# Substitutions in an antibody against an anti-sigma factor antagonist

The target was an anti-sigma factor antagonist from Amycolatopsis: MTGVPLLGPDPDEPLAGPREDLVVSVRAIEGAQVLTVEGTVDIRTAARLSEAVTEVMARRPARVVIDLTAVDFLASAGLHVLLVAQHAAGEHTLLRVVATGPSLRSLSLTALDEVLAVYPTLSDATGS

The starting antibody Fv, numbered sequentially along each chain: VH: EVQLQESGTELVKPGASVKISCKASGYTYTYSSAHWVKQRPEQGLEWIGYINEIEGDIKYNEKFKVKATLTADQSSSTAYMQLNSLTSEDSAVYFCKRTISYYGPKIYWGQGTTLTVSS VL: DIELTQSPSSLSASLGGKVTITCKASQDIDFYVGWYQHKPGKGPRLLIHYASYLEPGIPSRFRGSGSGRDYSFSISNLEGGDIATYYCLQYHGNRTFGGGTKLEIK

Computed backbone of the complex, before any changes:
């Protein structure tokens, strides 16, 4: 009838479902440092994006591309990270952003497409 | 240099429609968007909306959602705004602002289209 | 809609002087504000983006600041070429302009 109660979570219950986290990966393509961003950029994940961008910018590379094509949601906190990145790039780093669909709409709504060099494809952004 | 060519002066009757154009020439570009702004002397500036020429994404100021229809033709680098059911309150100067990117964004403004609606 | 209250509606100042224009939003706009210069017969010209970032080619005597709902724009070392109407624009939500400030220089 009644079993022995256990303190804490049921050991048979799965952990919280898959994280809707942000994945940021960095690779070199055609002389550019390319940050590929996947998932959701919001107040909970923006710090991870900021950290990755800051680390790449600290190397003072000639070109950086931030690829947002796999971002399904880009909130205000993420847009702020991109603005700070453009400022940090200054005159020594050429920053380019690839954006389509949801990410492009977010940039357009907030006028960041007037500040950032926006490209429709990665091949356009990594070309000379 | 990029040049914007807007429609010229338009004189139209109440109840009619007009289609205003904004053509960009001078560069090949990878990104472009167009915004429309209304100016009346007593009312300052009002943002009407924008269109992204690459994906056709559009956002209207709610005040203008019925009045204005934004379109674009990427092949001719021309943005359009149609204004419907014209009244005297639509008499204004309409500015086109384009953001045009090739190696970085640059912002260009047209000289304005003067629209006069009179009976 | 987010309303912008821009003050003053007009200013008169001397060459070489300084003026300050304010823009107050009806809600927090998180630095999503730009400052435009508009001269008769020309389209508006963006001077400052995201509250404090100067557009390329704009002299540093133009300055923007603020946070939350309260933003300021100043012009130092006024020149005759600064005669214009100045507008704030918010783009945190549906874009809206402030009422404008006409600047005259005597």
């Amino acid at each position: 009838m009644t079993g022995v109660p256990l303190l804490g979570p049921d050991p048979d219950e799965p952990l919280a479902g898959p994280r809707e986290d942000l994945v940021v990966s960095v690779r070199a393509i055609e002389g550019a440092q390319v940050l590929t961003v996947e998932g959701t950029v919001d107040i909970r994940t923006a710090a991870r994006l900021s950290e990755a961008v800051t680390e790449v910018m600290a190397r003072r590379p000639a070109r950086v591309v931030i690829d947002l094509t796999a971002v399904d949601f880009l909130a205000s906190a993420g847009l702020h990270v991109l603005l700070v990145a453009q400022h940090a790039a200054g005159e020594h780093t050429l920053l380019r952003v690839v954006a389509t669909g949801p990410s492009l709409r977010s940039l357009s709504l907030t006028a960041l497409d007037e500040v950032l060099a926006v490209y429709p494809t990665l091949s356009d952004a990594t070309g000379s | 240099e990029v040049q914007l060519q807007e429609s010229g002066t338009e004189l139209v009757k109440p109840g009619a429609s007009v289609k205003i154009s904004c053509k960009a020439s001078g560069y090949t570009y990878t990104y472009s968007s167009a915004h429309w702004v209304k100016q009346r002397p007593e009312q300052g500036l009002e943002w009407i909306g924008y269109i992204n020429e690459i994906e056709g994404d559009i956002k209207y100021n709610e005040k203008f959602k019925v009045k204005a229809t934004l379109t674009a033709d990427q092949s001719s680098s021309t943005a359009y705004m149609q204004l419907n059911s014209l009244t005297s309150e639509d008499s204004a100067v309409y500015f086109c602002k384009r953001t045009i990117s090739y190696y970085g964004p640059k912002i260009y403004w047209g000289q304005g289209t003067t629209l006069t609606v009179s009976s | 809609d987010i309303e912008l209250t821009q003050s003053p509606s007009s200013l008169s100042a001397s060459l070489g002087g300084k003026v300050t224009i304010t823009c107050k939003a009806s809600q927090d706009i998180d630095f999503y504000v730009g400052w435009y210069q508009h001269k008769p017969g020309k389209g508006p010209r963006l001077l400052i983006h995201y509250a404090s970032y100067l557009e390329p080619g704009i002299p540093s005597r133009f300055r923007g600041s603020g946070s939350g709902r309260d933003y300021s724009f100043s012009i130092s070392n006024l020149e005759g070429g600064d005669i214009a109407t100045y507008y704030c624009l918010q783009y945190h939500g549906n874009r809206t302009f402030g009422g404008g400030t006409k600047l005259e220089i005597k």

All structures and outcomes here were predicted by a model, and none was tested experimentally.

Variant 1 changed H:tyrosine 103 to glycine in CDR-H3 (H: and L: mark the antibody's heavy and light chains, and target residues have no prefix). The tyrosine had rested against Ser128 and hydrogen-bonded to its backbone. Predicted binding was weaker than for the start, which remained the working design. Glycine only grazed Tyr119, and L:Tyr32 and L:Tyr50 also lost hydrogen bonds, so the cost may have extended beyond the missing ring.

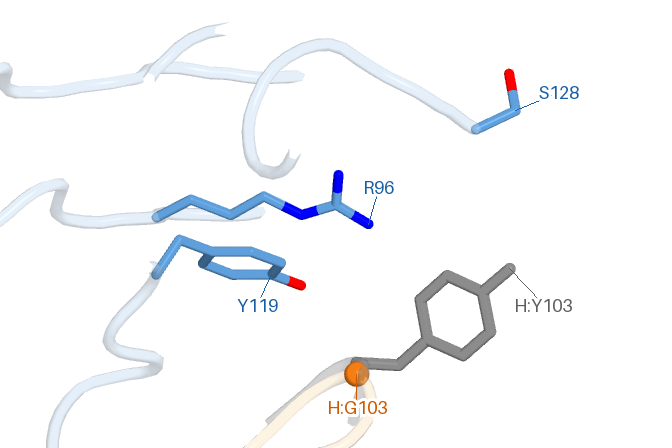
H:tyrosine 103 to glycine near Arg96, Tyr119 and Ser128, with the old side chain gray, the new one orange and target residues blue. Here and below, any dashes link polar atoms that lie close in one sampled model; the discussion ignores those that don't recur across predictions.

Variant 2 combined H:tyrosine 103 to leucine with L:arginine 95 to methionine. The tyrosine had contacted Ser128, while the arginine, in CDR-L3, had hydrogen-bonded to the backbone of Ser108. The pair brought a large predicted loss and was dropped. The model could not place the antibody reliably, and neither substitution could be blamed individually.

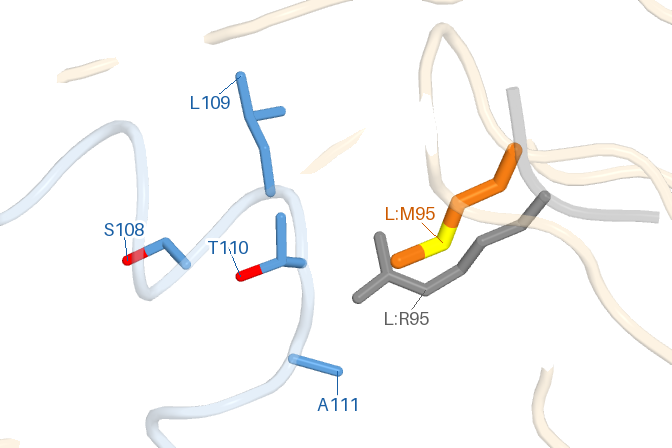
L:arginine 95 to methionine, with Ser108, Leu109, Thr110 and Ala111.

Variant 3 changed only L:arginine 95 to asparagine, replacing that same partner of Ser108. It scored far below the working design and was discarded. Again no dependable pose emerged. Ser108 lies near the end of a helix, where exposed backbone carbonyls suit a long, positively charged hydrogen-bond donor. Asparagine probably lacked the reach and charge.

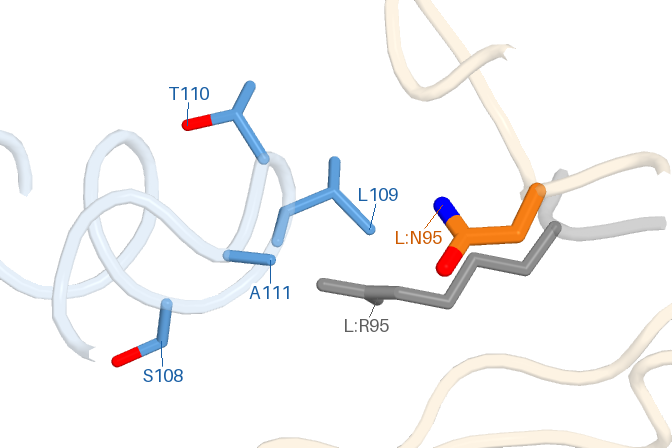
L:arginine 95 to asparagine beside the stretch from Ser108 to Ala111.

Variant 4 changed H:asparagine 52 to glutamine in CDR-H2, where the asparagine had just brushed Leu104 and Ser108. The modelled interaction got stronger, and this became the working design. Glutamine packed against Leu104, a contact its extra methylene group plausibly brought within reach. Meanwhile, L:Tyr50 traded its hydrogen bonds to the Thr110 and Leu112 backbone for one to His80.

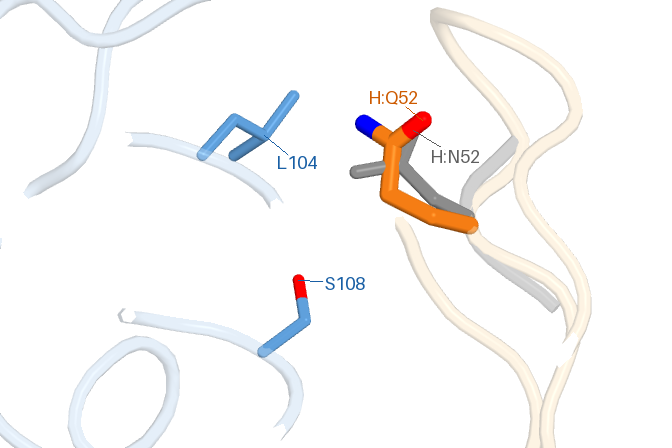
H:asparagine 52 to glutamine, with Leu104 and Ser108.

Variant 5 changed H:proline 105 to valine. This CDR-H3 proline had lain along Glu114, Val115, Leu116 and Ala117. Predicted binding was about the same, so proline stayed. Valine kept that packing except at Ala117, suggesting that another compact nonpolar residue could serve. Elsewhere, H:Ser101 gained a hydrogen bond to the Val118 backbone, while L:Arg95 lost one it had formed with the Leu109 backbone.

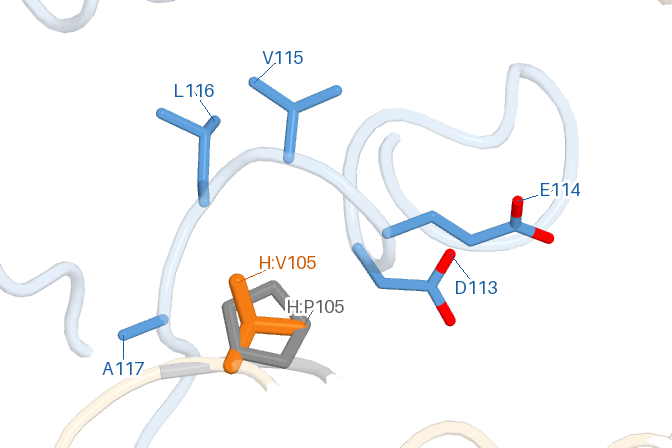
H:proline 105 to valine along the stretch from Asp113 to Ala117.

Variant 6 changed L:tyrosine 50 to glycine in CDR-L2. The tyrosine had packed against His80 and Leu83 on a target helix and hydrogen-bonded to His80. The result was a large predicted loss, and the substitution was dropped. Glycine made no lasting contact, and both L:Asp30 and L:Tyr32 lost hydrogen bonds to the Ser76 side chain. Removing the ring likely left a gap and unsettled the light chain's fit.

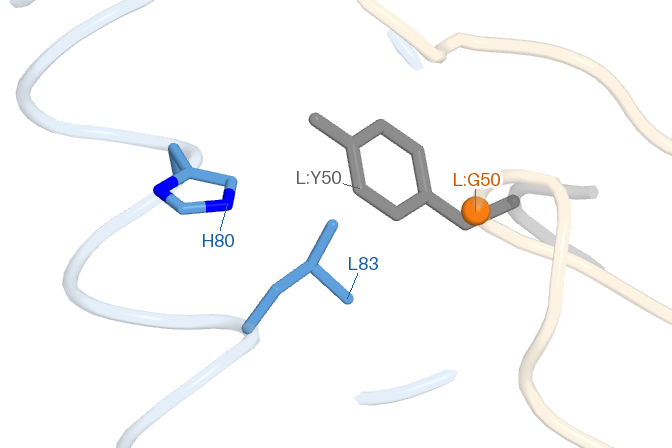
L:tyrosine 50 to glycine, with His80 and Leu83.

Variant 7 changed H:glycine 104 to tryptophan, at a CDR-H3 position that had only skimmed Ala117. This was expected to hurt binding and was not kept. The tryptophan found no consistent partner, while H:Tyr31 shifted toward Ala99 and Pro120 and lost its hydrogen bonds to Ser108 and Asp113. The bulk, or the loss of glycine's flexibility, may have disturbed the heavy chain's seating.

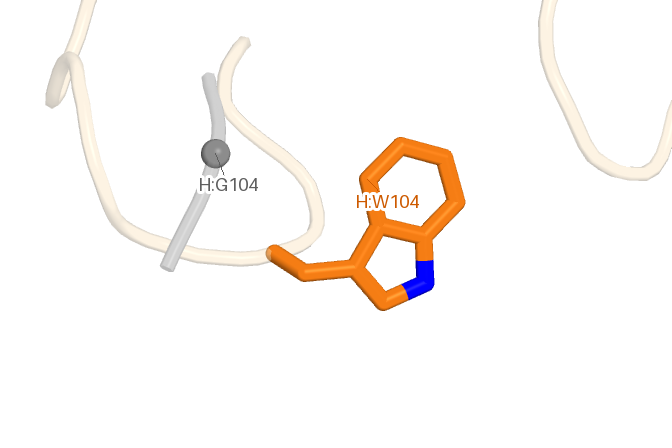
H:glycine 104 to tryptophan, with the old binder overlaid on the new pose and no target residue near enough to draw.

Variant 8 paired H:serine 33 to isoleucine in CDR-H1 with H:isoleucine 54 to leucine in CDR-H2. The old residues had made glancing contact with Asp113 and Pro120, respectively. Together they gave a predicted gain, and both entered the working design. H:Leu54 packed against Leu104 and Pro120, whereas H:Ile33 only brushed Ser108 and Asp113. L:Tyr50 lost its hydrogen bond to His80. A closer nonpolar fit from leucine was a plausible explanation, but neither substitution was tried alone.

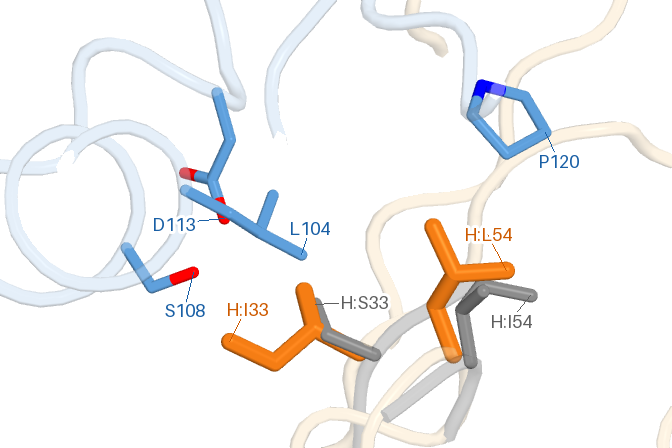
H:serine 33 to isoleucine and H:isoleucine 54 to leucine, with Leu104, Ser108, Asp113 and Pro120.

Variant 9 revisited H:tyrosine 103 to glycine. By now the tyrosine only grazed Arg96, Tyr119 and Ser128. This time predicted binding was essentially unchanged, and tyrosine stayed. Glycine sat loosely by Tyr119, and H:Thr30 gained a hydrogen bond to the Val118 backbone as H:Tyr102 lost one to Tyr119. Having already let go of Ser128, the ring probably had less to lose than in the first variant.

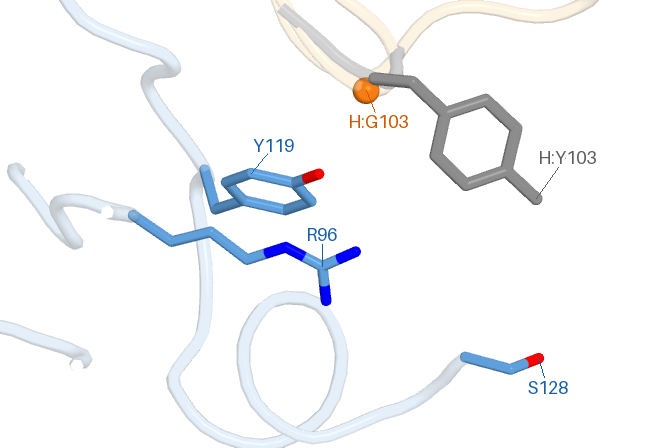
H:tyrosine 103 to glycine in the updated design, near Arg96, Tyr119 and Ser128.

Variant 10 changed H:isoleucine 33 to asparagine, where isoleucine had lightly touched Ser108 and Asp113. It scored about level with the working design and was not adopted. Asparagine hydrogen-bonded to Asp113, but H:Tyr31 lost its bond to Ser108 and H:Tyr102 its bond to Tyr119. The exchanges may simply have cancelled out.

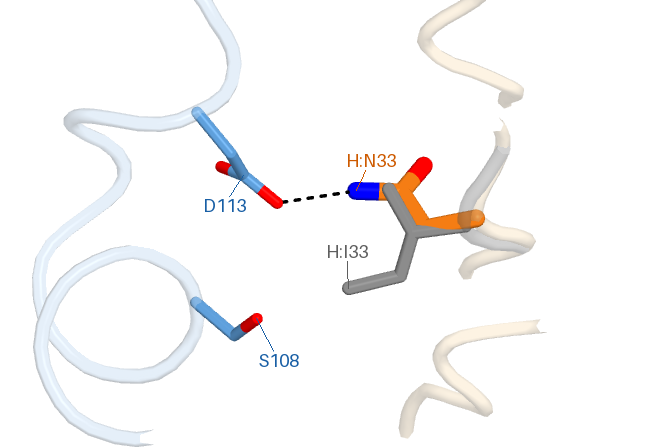
H:isoleucine 33 to asparagine, with Ser108 and Asp113.

Variant 11 changed H:isoleucine 33 to arginine, at the same spot beside Ser108 and Asp113. Predicted binding was much weaker, so isoleucine remained. Arginine formed salt bridges with Asp113 and Glu114 and hydrogen bonds with Ser108, but the pose shifted. H:Tyr31 came away from Asp113, and H:Thr30 from Tyr119. Although the charge suited this acidic patch, the long side chain apparently fitted only by displacing established contacts.

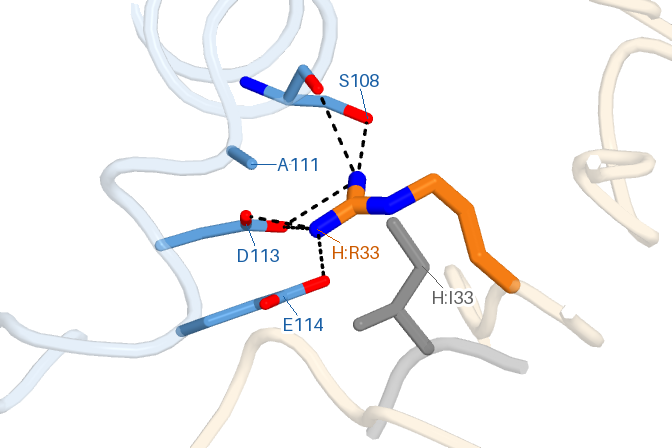
H:isoleucine 33 to arginine, with Ser108, Ala111, Asp113 and Glu114.

Variant 12 combined L:aspartate 30 to tyrosine in CDR-L1 with L:arginine 95 to lysine. The aspartate had hydrogen-bonded to Ser76, and the arginine to the backbone of Ser108 and Leu109. The pair scored far below the working design and was set aside. No trustworthy pose was found. Lysine keeps the charge but lacks arginine's broad array of hydrogen-bond donors, which may have mattered, though the tyrosine could also have been responsible.

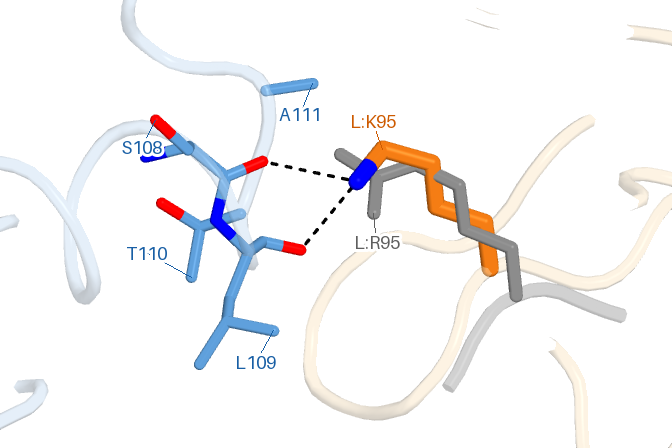
L:arginine 95 to lysine, with Ser108, Leu109, Thr110 and Ala111.

Variant 13 changed L:tyrosine 50 to histidine, replacing a ring that had rested on His80 and Leu83. The modelled interaction got stronger, and histidine joined the working design. It packed against Leu83, Ala111 and Leu112 and hydrogen-bonded to the Thr110 backbone. L:Phe31 now packed against His80 and Leu83, and H:Thr30 bonded to the Val118 backbone, although H:Tyr102 lost its bond to Tyr119. The smaller polar ring seemingly filled the space that glycine had left empty while making room for L:Phe31.

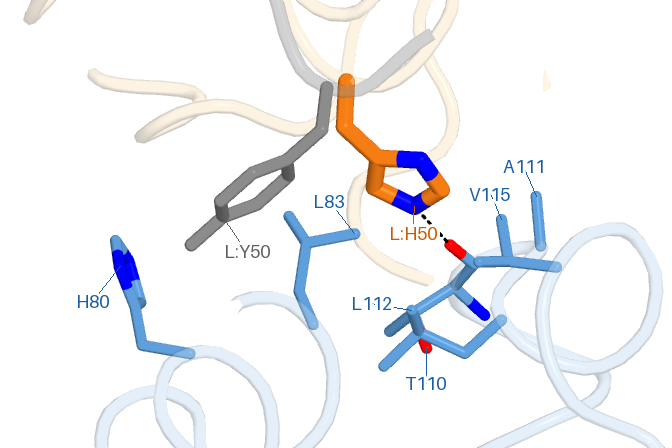
L:tyrosine 50 to histidine, with His80, Leu83, Thr110, Ala111, Leu112 and Val115.

Variant 14 changed H:isoleucine 107 to leucine in CDR-H3, where isoleucine had packed against Glu114. Predicted binding held about steady, and isoleucine was retained. Leucine made the same contact, suggesting that the branching pattern mattered little here.

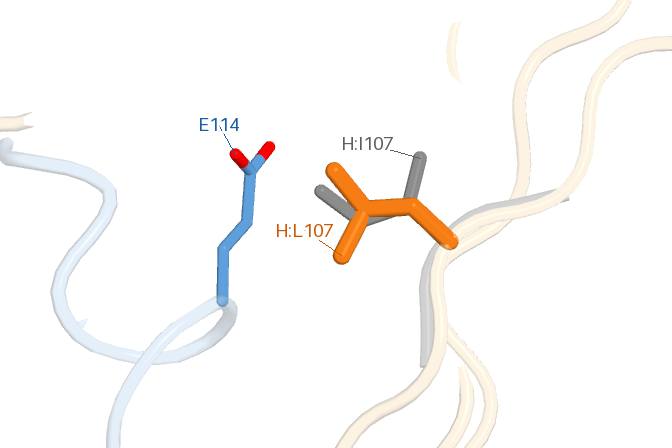
H:isoleucine 107 to leucine beside Glu114.

The best design overall was variant 13, which carried H:Ile33, H:Gln52, H:Leu54 and L:His50. Its predicted binding was far stronger than the start's, and its interface was modelled with confidence.

Its sequence was: VH: EVQLQESGTELVKPGASVKISCKASGYTYTYSIAHWVKQRPEQGLEWIGYIQELEGDIKYNEKFKVKATLTADQSSSTAYMQLNSLTSEDSAVYFCKRTISYYGPKIYWGQGTTLTVSS VL: DIELTQSPSSLSASLGGKVTITCKASQDIDFYVGWYQHKPGKGPRLLIHHASYLEPGIPSRFRGSGSGRDYSFSISNLEGGDIATYYCLQYHGNRTFGGGTKLEIK

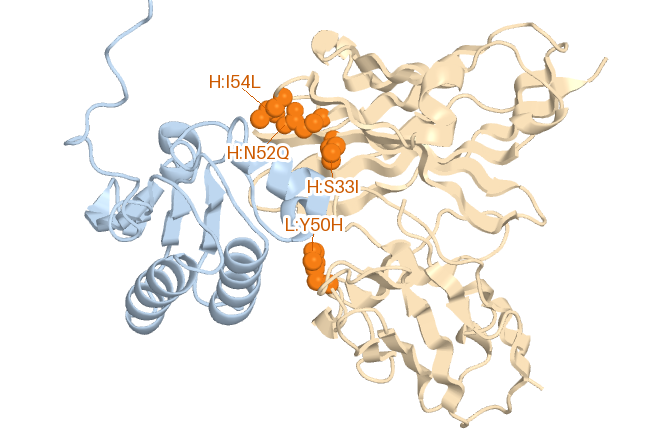
The final complex, with the target pale blue, the antibody pale orange and side chains that differ from the start as orange spheres.

The predictions favored a binder that covered the target from Leu104 to Pro120 along with the helix from Ser76 to His87. At the center, they favored L:Arg95 donating hydrogen bonds to the Ser108 and Leu109 backbone, and H:Tyr31 bonding to Ser108 and Asp113. Glu114 was met by a salt bridge from H:Lys97 and by packing from CDR-H3, where proline or valine served at H:105 and isoleucine or leucine at H:107. Leu104 and Pro120 suited side chains with enough reach to pack against them, as in H:Gln52 and H:Leu54. Leu83 called for a ring at L:50, preferably histidine, flanked by L:Phe31 and L:Tyr53, while L:Asp30 and L:Tyr32 supplied polar partners for Ser76.

The predictions argued against replacing L:Arg95, stripping L:50 down to glycine, or putting tryptophan at H:104. At H:33 they favored a modest side chain over arginine, whose new salt bridges did not make up for a shifted pose.